Researcher: The target is a bacterial guanosine-3',5'-bis(diphosphate) 3'-pyrophosphohydrolase: MNLERAIEIAQEAHKGVKDRGGHDYINHPIRVMHAMSNDQEKIVAILHDVVEDSDWTFERLKEEGFEDSVIESLRCVTKYSEEEDYQEFIKRAATNKIATKVKMADIEDNLDLSRLGTLTEKDLTRIEKYKKALKYLKAL

The starting nanobody, numbered sequentially, is: QLQLVESGGGLVQAGGSMRLSCAASGSISNYRMGWHRQAPGKQRELVAAIRGGRLKYDDSVKGRFTISRDNTKNTVYLQMNSLKVEDTAVYYCARYYPDDDEPDYWGQGTQVTVSS

Modeller: All structures and binding outcomes here are computed predictions, not measurements.

Researcher: What do binder mutations Arg54→Tyr in CDR2 and Pro98→Arg in CDR3 do?

Modeller: Predicted affinity falls sharply. Arg54 originally touches target Glu52 and hydrogen-bonds to the Lys79 and Tyr80 backbone, while Pro98 rests against target Val17 and Tyr25. The variant cannot be placed reliably, and neither mutation can be blamed alone.

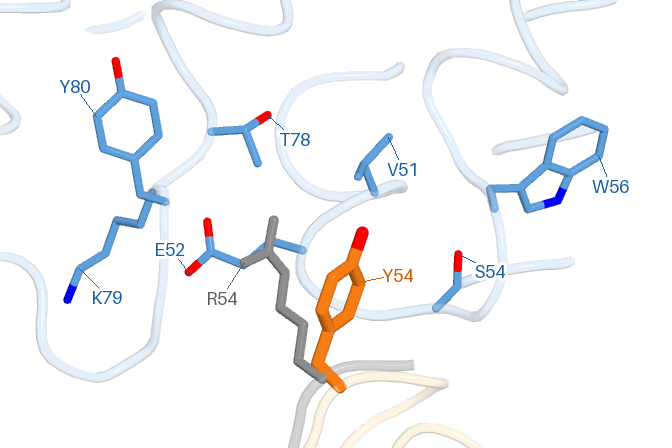
Arg54→Tyr overlaid on the earlier pose, old side chain gray and new orange, with target residues including Glu52, Lys79 and Tyr80 blue. Only one of the repeated predictions is pictured each time, with dashes for its possible hydrogen bonds; only those that persist from model to model count as bonds in the text.

Researcher: And Gly53→Arg in CDR2?

Modeller: It is predicted to be beneficial and becomes the baseline. Glycine only grazes target Ser54 and Asp55, whereas arginine lies against Asp55 and Thr57. Its reach and positive charge probably suit this acidic surface.

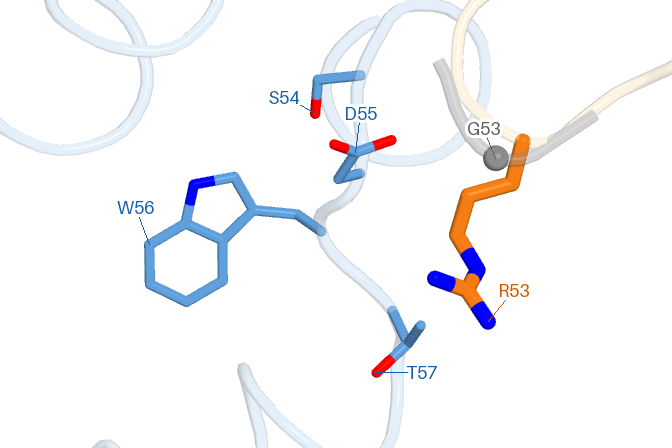
Gly53→Arg beside target Ser54, Asp55 and Thr57.

Researcher: What about neighbouring Arg54→Glu?

Modeller: It scores below the baseline. Arginine's contacts with target Glu52, Lys79 and Tyr80 disappear, and glutamate finds no lasting partner. It cannot donate hydrogen bonds to backbone carbonyls, and Glu52 may repel it.

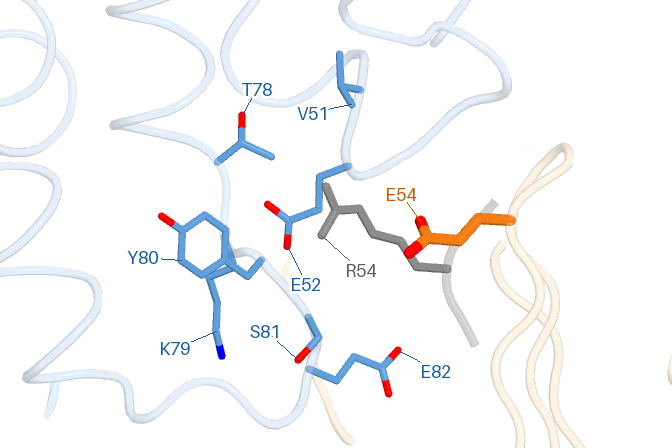
Arg54→Glu near target Glu52, Lys79 and Tyr80.

Researcher: How does Asn30→Lys in CDR1 fare?

Modeller: Predicted affinity falls. Lysine keeps asparagine's hydrogen bond to the target's Lys15 backbone, adds others to Glu12 and Ala13, and touches Val17. However, binder Arg51 and Arg53 lose packing, which may outweigh those gains.

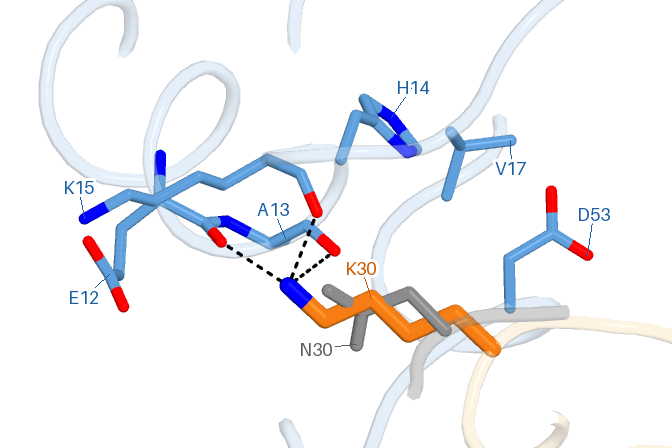
Asn30→Lys with target Glu12, Ala13, Lys15 and Val17.

Researcher: Suppose a step combines Gly52→Ala and Arg54→Phe in CDR2 with Asp99→Arg in CDR3?

Modeller: It is predicted to be neutral, so the baseline stays. Ala52 settles against target Ser54, and Phe54 trades backbone hydrogen bonds for packing against target Tyr80 and Ser81. Asp99 sits close to the target's like-charged Asp49 and Asp53; arginine forms salt bridges with both and with Glu52. Gains and losses may cancel.

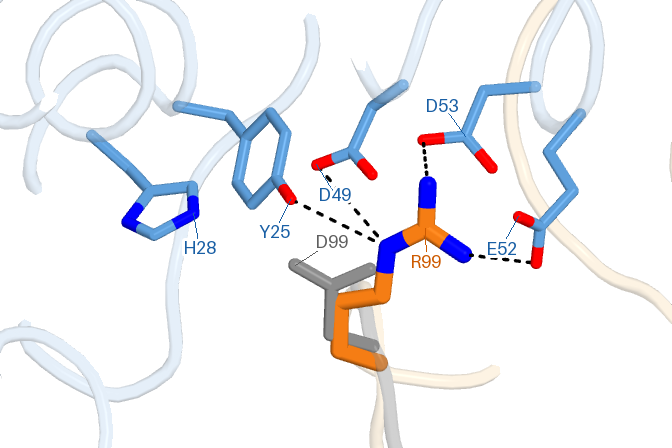
Asp99→Arg among target Tyr25, Asp49, Glu52 and Asp53.

Researcher: And Asn30→Leu, Arg53→Trp and Asp100→Arg, one in each CDR?

Modeller: Together they are predicted to be severely damaging, with no dependable binding pose. Leucine cannot make Asn30's side-chain hydrogen bond, and tryptophan replaces the arginine lying against target Asp55. Asp100 pairs with target Arg20 and Arg126, which would probably repel another arginine.

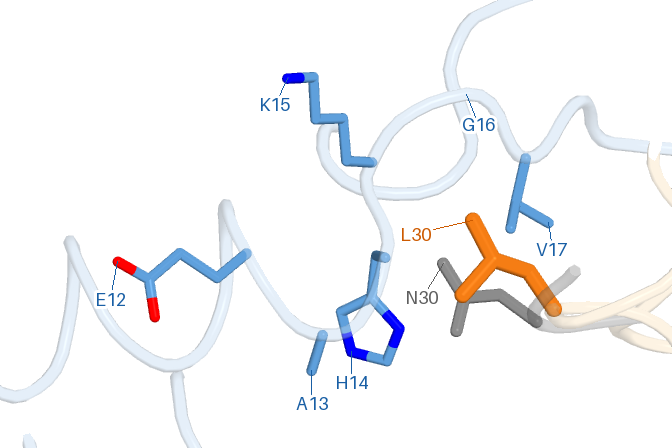
Asn30→Leu near target Ala13, Lys15 and Val17.

Researcher: What about Asn30→Gln with Glu102→Asp in CDR3?

Modeller: The pair scores far below the baseline. Gln30 touches target Ala13 and Val17 but loses the Lys15 hydrogen bond, while the shorter acid at 102 switches its salt bridge from target Arg20 to Lys122. Even conservative mutations can redirect contacts.

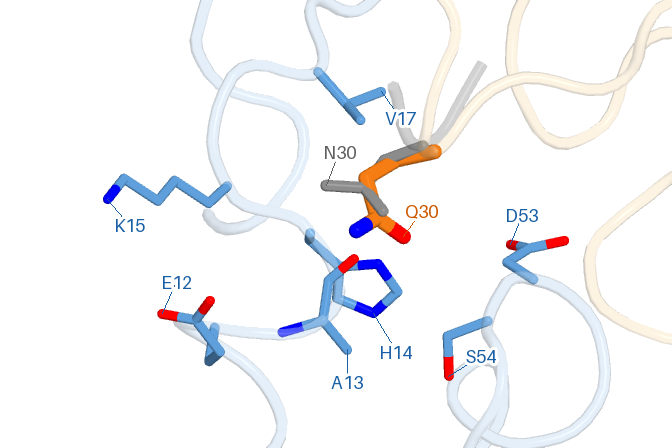
Asn30→Gln beside target Ala13, Lys15 and Val17.

Researcher: What comes of Gly52→Ala and Lys56→Tyr in CDR2, plus Asp99→Gln?

Modeller: Predicted affinity rises, and all three are carried forward. Ala52 meets target Ser54, and Tyr56 extends lysine's contact with target Glu82 to Glu83. Gln99 keeps the hydrogen bond to target Tyr25 and adds His28, Asp49, Asp106 and Asn110 as partners. A neutral amide plausibly suits this acidic pocket better than aspartate, though its contribution is not isolated.

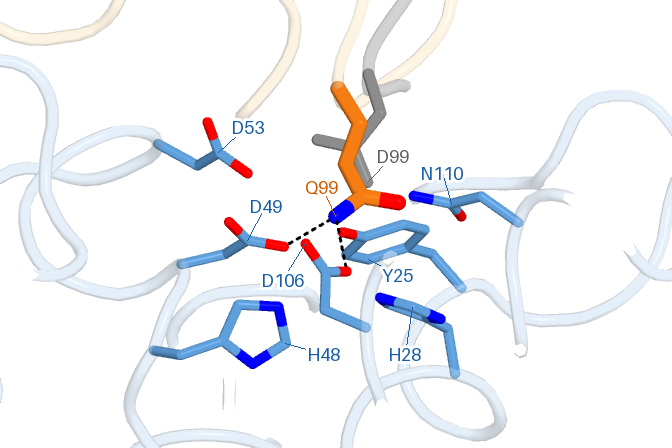
Asp99→Gln among target Tyr25, His28, Asp49, Asp106 and Asn110.

Researcher: And Arg51→Tyr in CDR2?

Modeller: It is predicted to be strongly deleterious. Tyrosine touches and hydrogen-bonds to target Asp53, but arginine's salt bridges to Glu52 and Asp53 are gone. Positive charge appears to matter here.

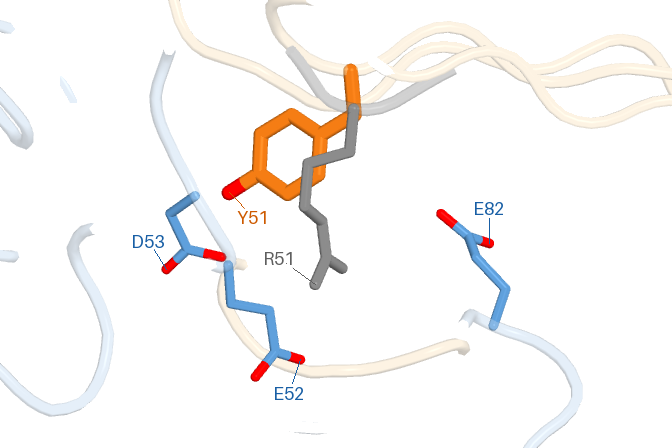
Arg51→Tyr with target Glu52, Asp53 and Glu82.

Researcher: How about Arg51→Trp, Tyr56→Trp and Asp100→Glu?

Modeller: This step scores below the baseline. Trp51 gives up those same salt bridges for contact with target Glu82. Trp56 hydrogen-bonds to target Glu83, and Glu100 pairs with target Arg126 as well as Arg20, apparently without compensating.

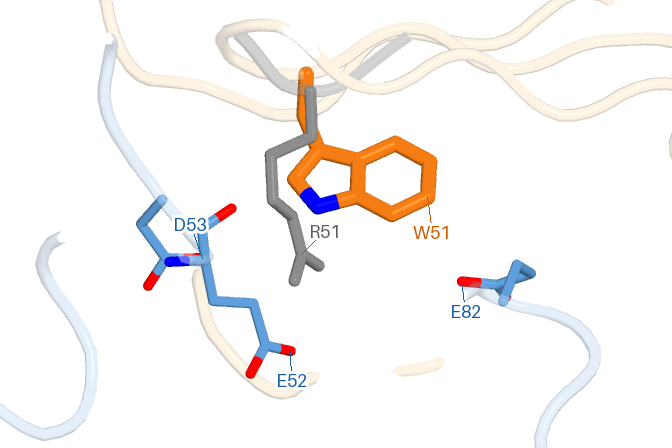
Arg51→Trp near target Glu52, Asp53 and Glu82.

Researcher: And Arg51→Tyr together with Pro98→Val?

Modeller: Predicted affinity falls steeply, and the binder's placement becomes uncertain. The mutations remove arginine's charge and the proline ring resting against target Val17, Lys18 and Tyr25. Tyr51 alone already does badly, so valine's effect is unclear.

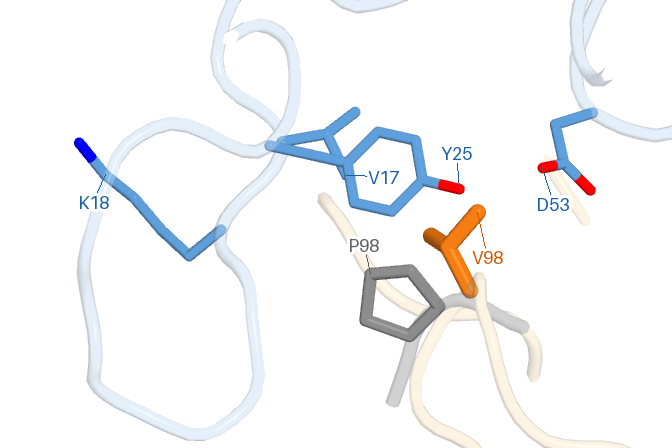
Pro98→Val beside target Val17, Lys18 and Tyr25.

Researcher: What does Leu55→Ile in CDR2 do?

Modeller: It is predicted to be tolerated, leaving the baseline unchanged. Leucine only brushes target Glu82 and isoleucine makes no persistent contact, so this position probably contributes little directly.

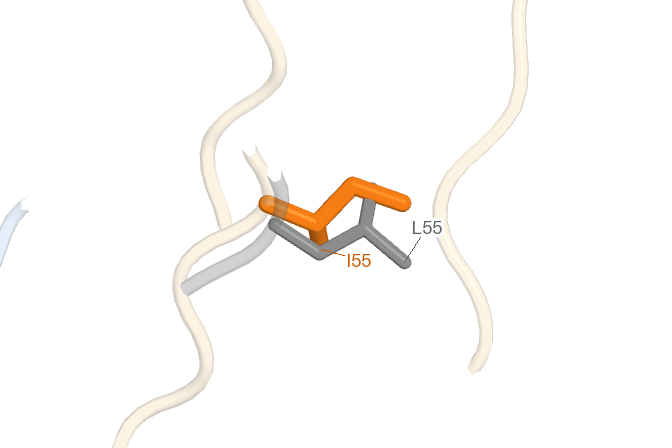
Leu55→Ile, with no target residue close enough to draw.

Researcher: What about Tyr97→His and Asp100→Asn in CDR3?

Modeller: They are predicted to be deleterious. His97 preserves tyrosine's contact with target Arg20, but Asn100 loses the salt bridge to it, as does binder Glu102. Lost charge pairing is a likely cause.

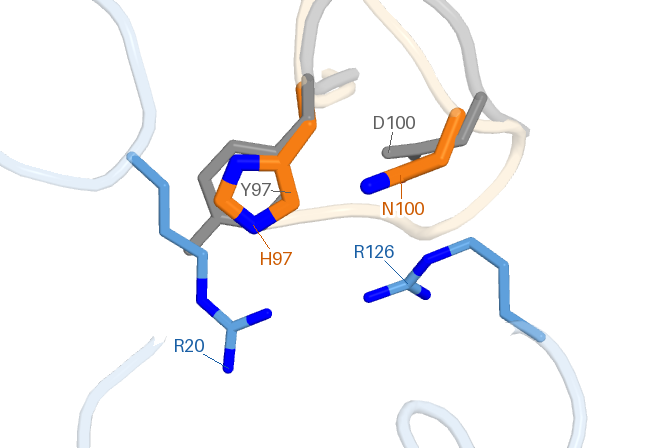
Asp100→Asn and Tyr97→His with target Arg20 and Arg126.

Researcher: And Tyr56→His?

Modeller: It scores level with the baseline, so tyrosine stays. Either ring lies against target Glu82 and Glu83, and histidine's added hydrogen bond to Glu83 brings no evident gain.

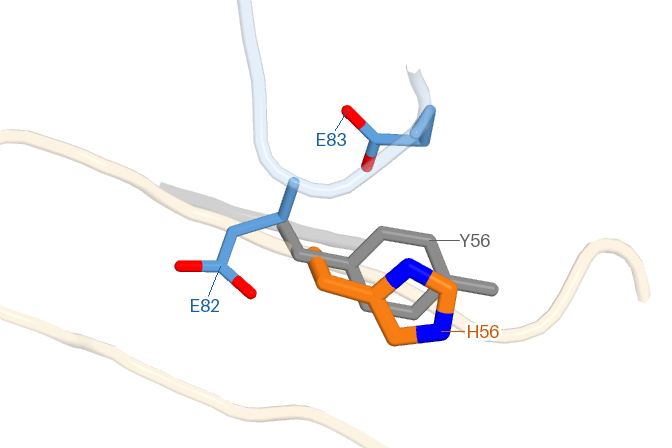
Tyr56→His beside target Glu82 and Glu83.

Researcher: What happens with Asn30→Lys plus Tyr96→Trp in CDR3?

Modeller: The pair is predicted to be advantageous and joins the baseline. Lys30 keeps hydrogen bonds to the target backbone at Ala13 and Lys15, adds Glu12, and leans on Ala13 and Val17. Binder Asp101 gains a salt bridge to target Lys129. Neither residue at 96 steadily touches the target, and Lys30 alone scores below an earlier baseline, so the contacts leave this reversal unexplained.

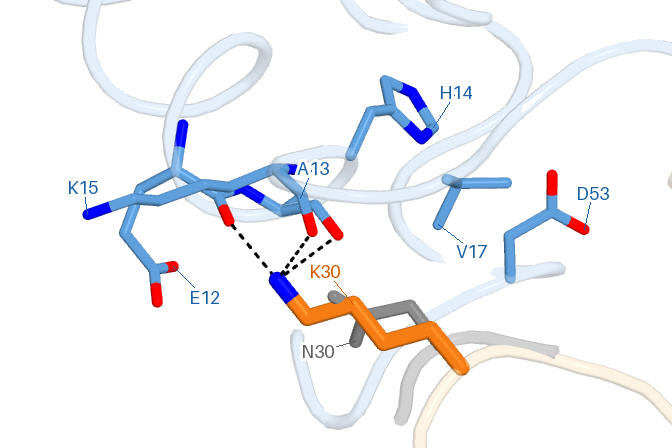
Asn30→Lys near target Glu12, Ala13, Lys15 and Val17.

Researcher: And Lys30→Leu with Arg53→Tyr?

Modeller: Predicted affinity falls markedly. Leu30 still touches target Val17 but loses all of lysine's backbone hydrogen bonds. Tyr53 lies against target Asp55 and Thr57, which arginine now only skims. The lost bonds or either lost charge could be responsible.

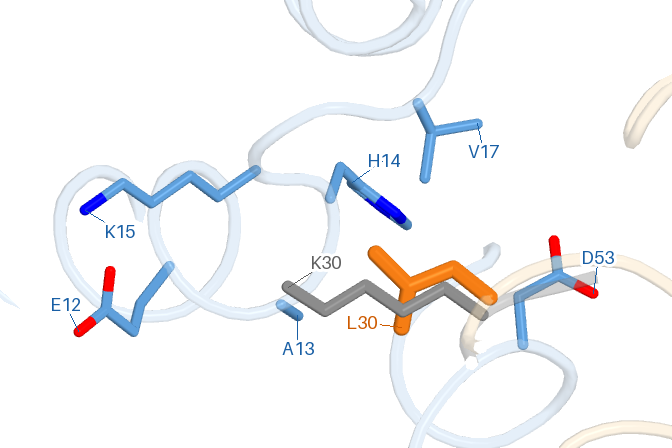
Lys30→Leu with target Glu12, Ala13, Lys15 and Val17.

Researcher: What about Tyr31→Ile in CDR1, with Arg54→Ile and Pro98→Ile?

Modeller: This scores far below the baseline and yields no trustworthy pose. Beforehand, Tyr31 and Arg54 hydrogen-bond to the target backbone at Lys18 and Lys79 respectively, and Pro98 fits against target Val17 and Tyr25. Isoleucine's side chain cannot supply such bonds, which may contribute.

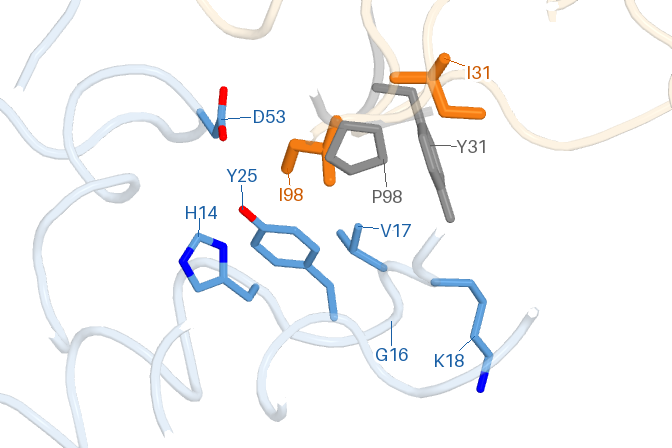
Pro98→Ile and Tyr31→Ile near target Val17, Lys18 and Tyr25.

Researcher: Which design is best overall?

Modeller: The one carrying Asn30→Lys, Gly52→Ala, Gly53→Arg, Lys56→Tyr, Tyr96→Trp and Asp99→Gln. It scores far above the start, with moderate confidence in its predicted interface. Its sequence is: QLQLVESGGGLVQAGGSMRLSCAASGSISKYRMGWHRQAPGKQRELVAAIRARRLYYDDSVKGRFTISRDNTKNTVYLQMNSLKVEDTAVYYCARWYPQDDEPDYWGQGTQVTVSS

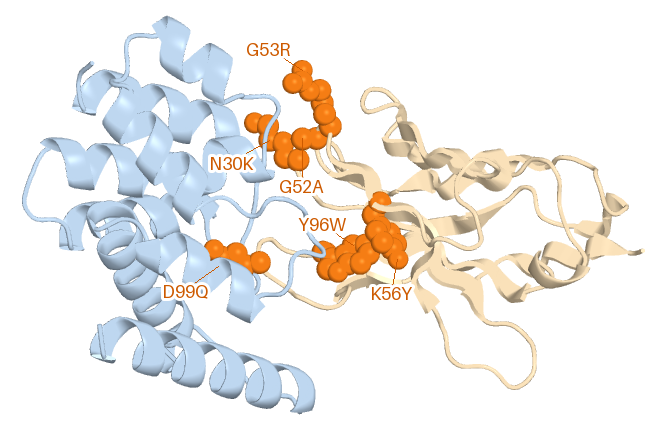
The final complex, target pale blue and binder pale orange, with mutated side chains as orange spheres.

Researcher: What does this target want from a binder?

Modeller: The predictions favor arginines at binder positions 51, 53 and 54, along the target's acidic stretch from Glu52 to Asp55, with the strongest case for Arg51. They also favor an acid at 100 facing target Arg20, and hydrogen-bond donors reaching the target backbone from 30 and 31: asparagine or lysine at 30, depending on context, and tyrosine at 31. Gln99 in the polar pocket and Pro98 against target Val17 and Tyr25 complete the core, although the evidence at 31 and 98 to 100 comes from combined mutations.

Positions 55 and 56 tolerate similar side chains. The predictions disfavor aromatics at 51, glutamate at 54, and combinations that replace Pro98, remove the charge at 100, or put leucine or glutamine at 30.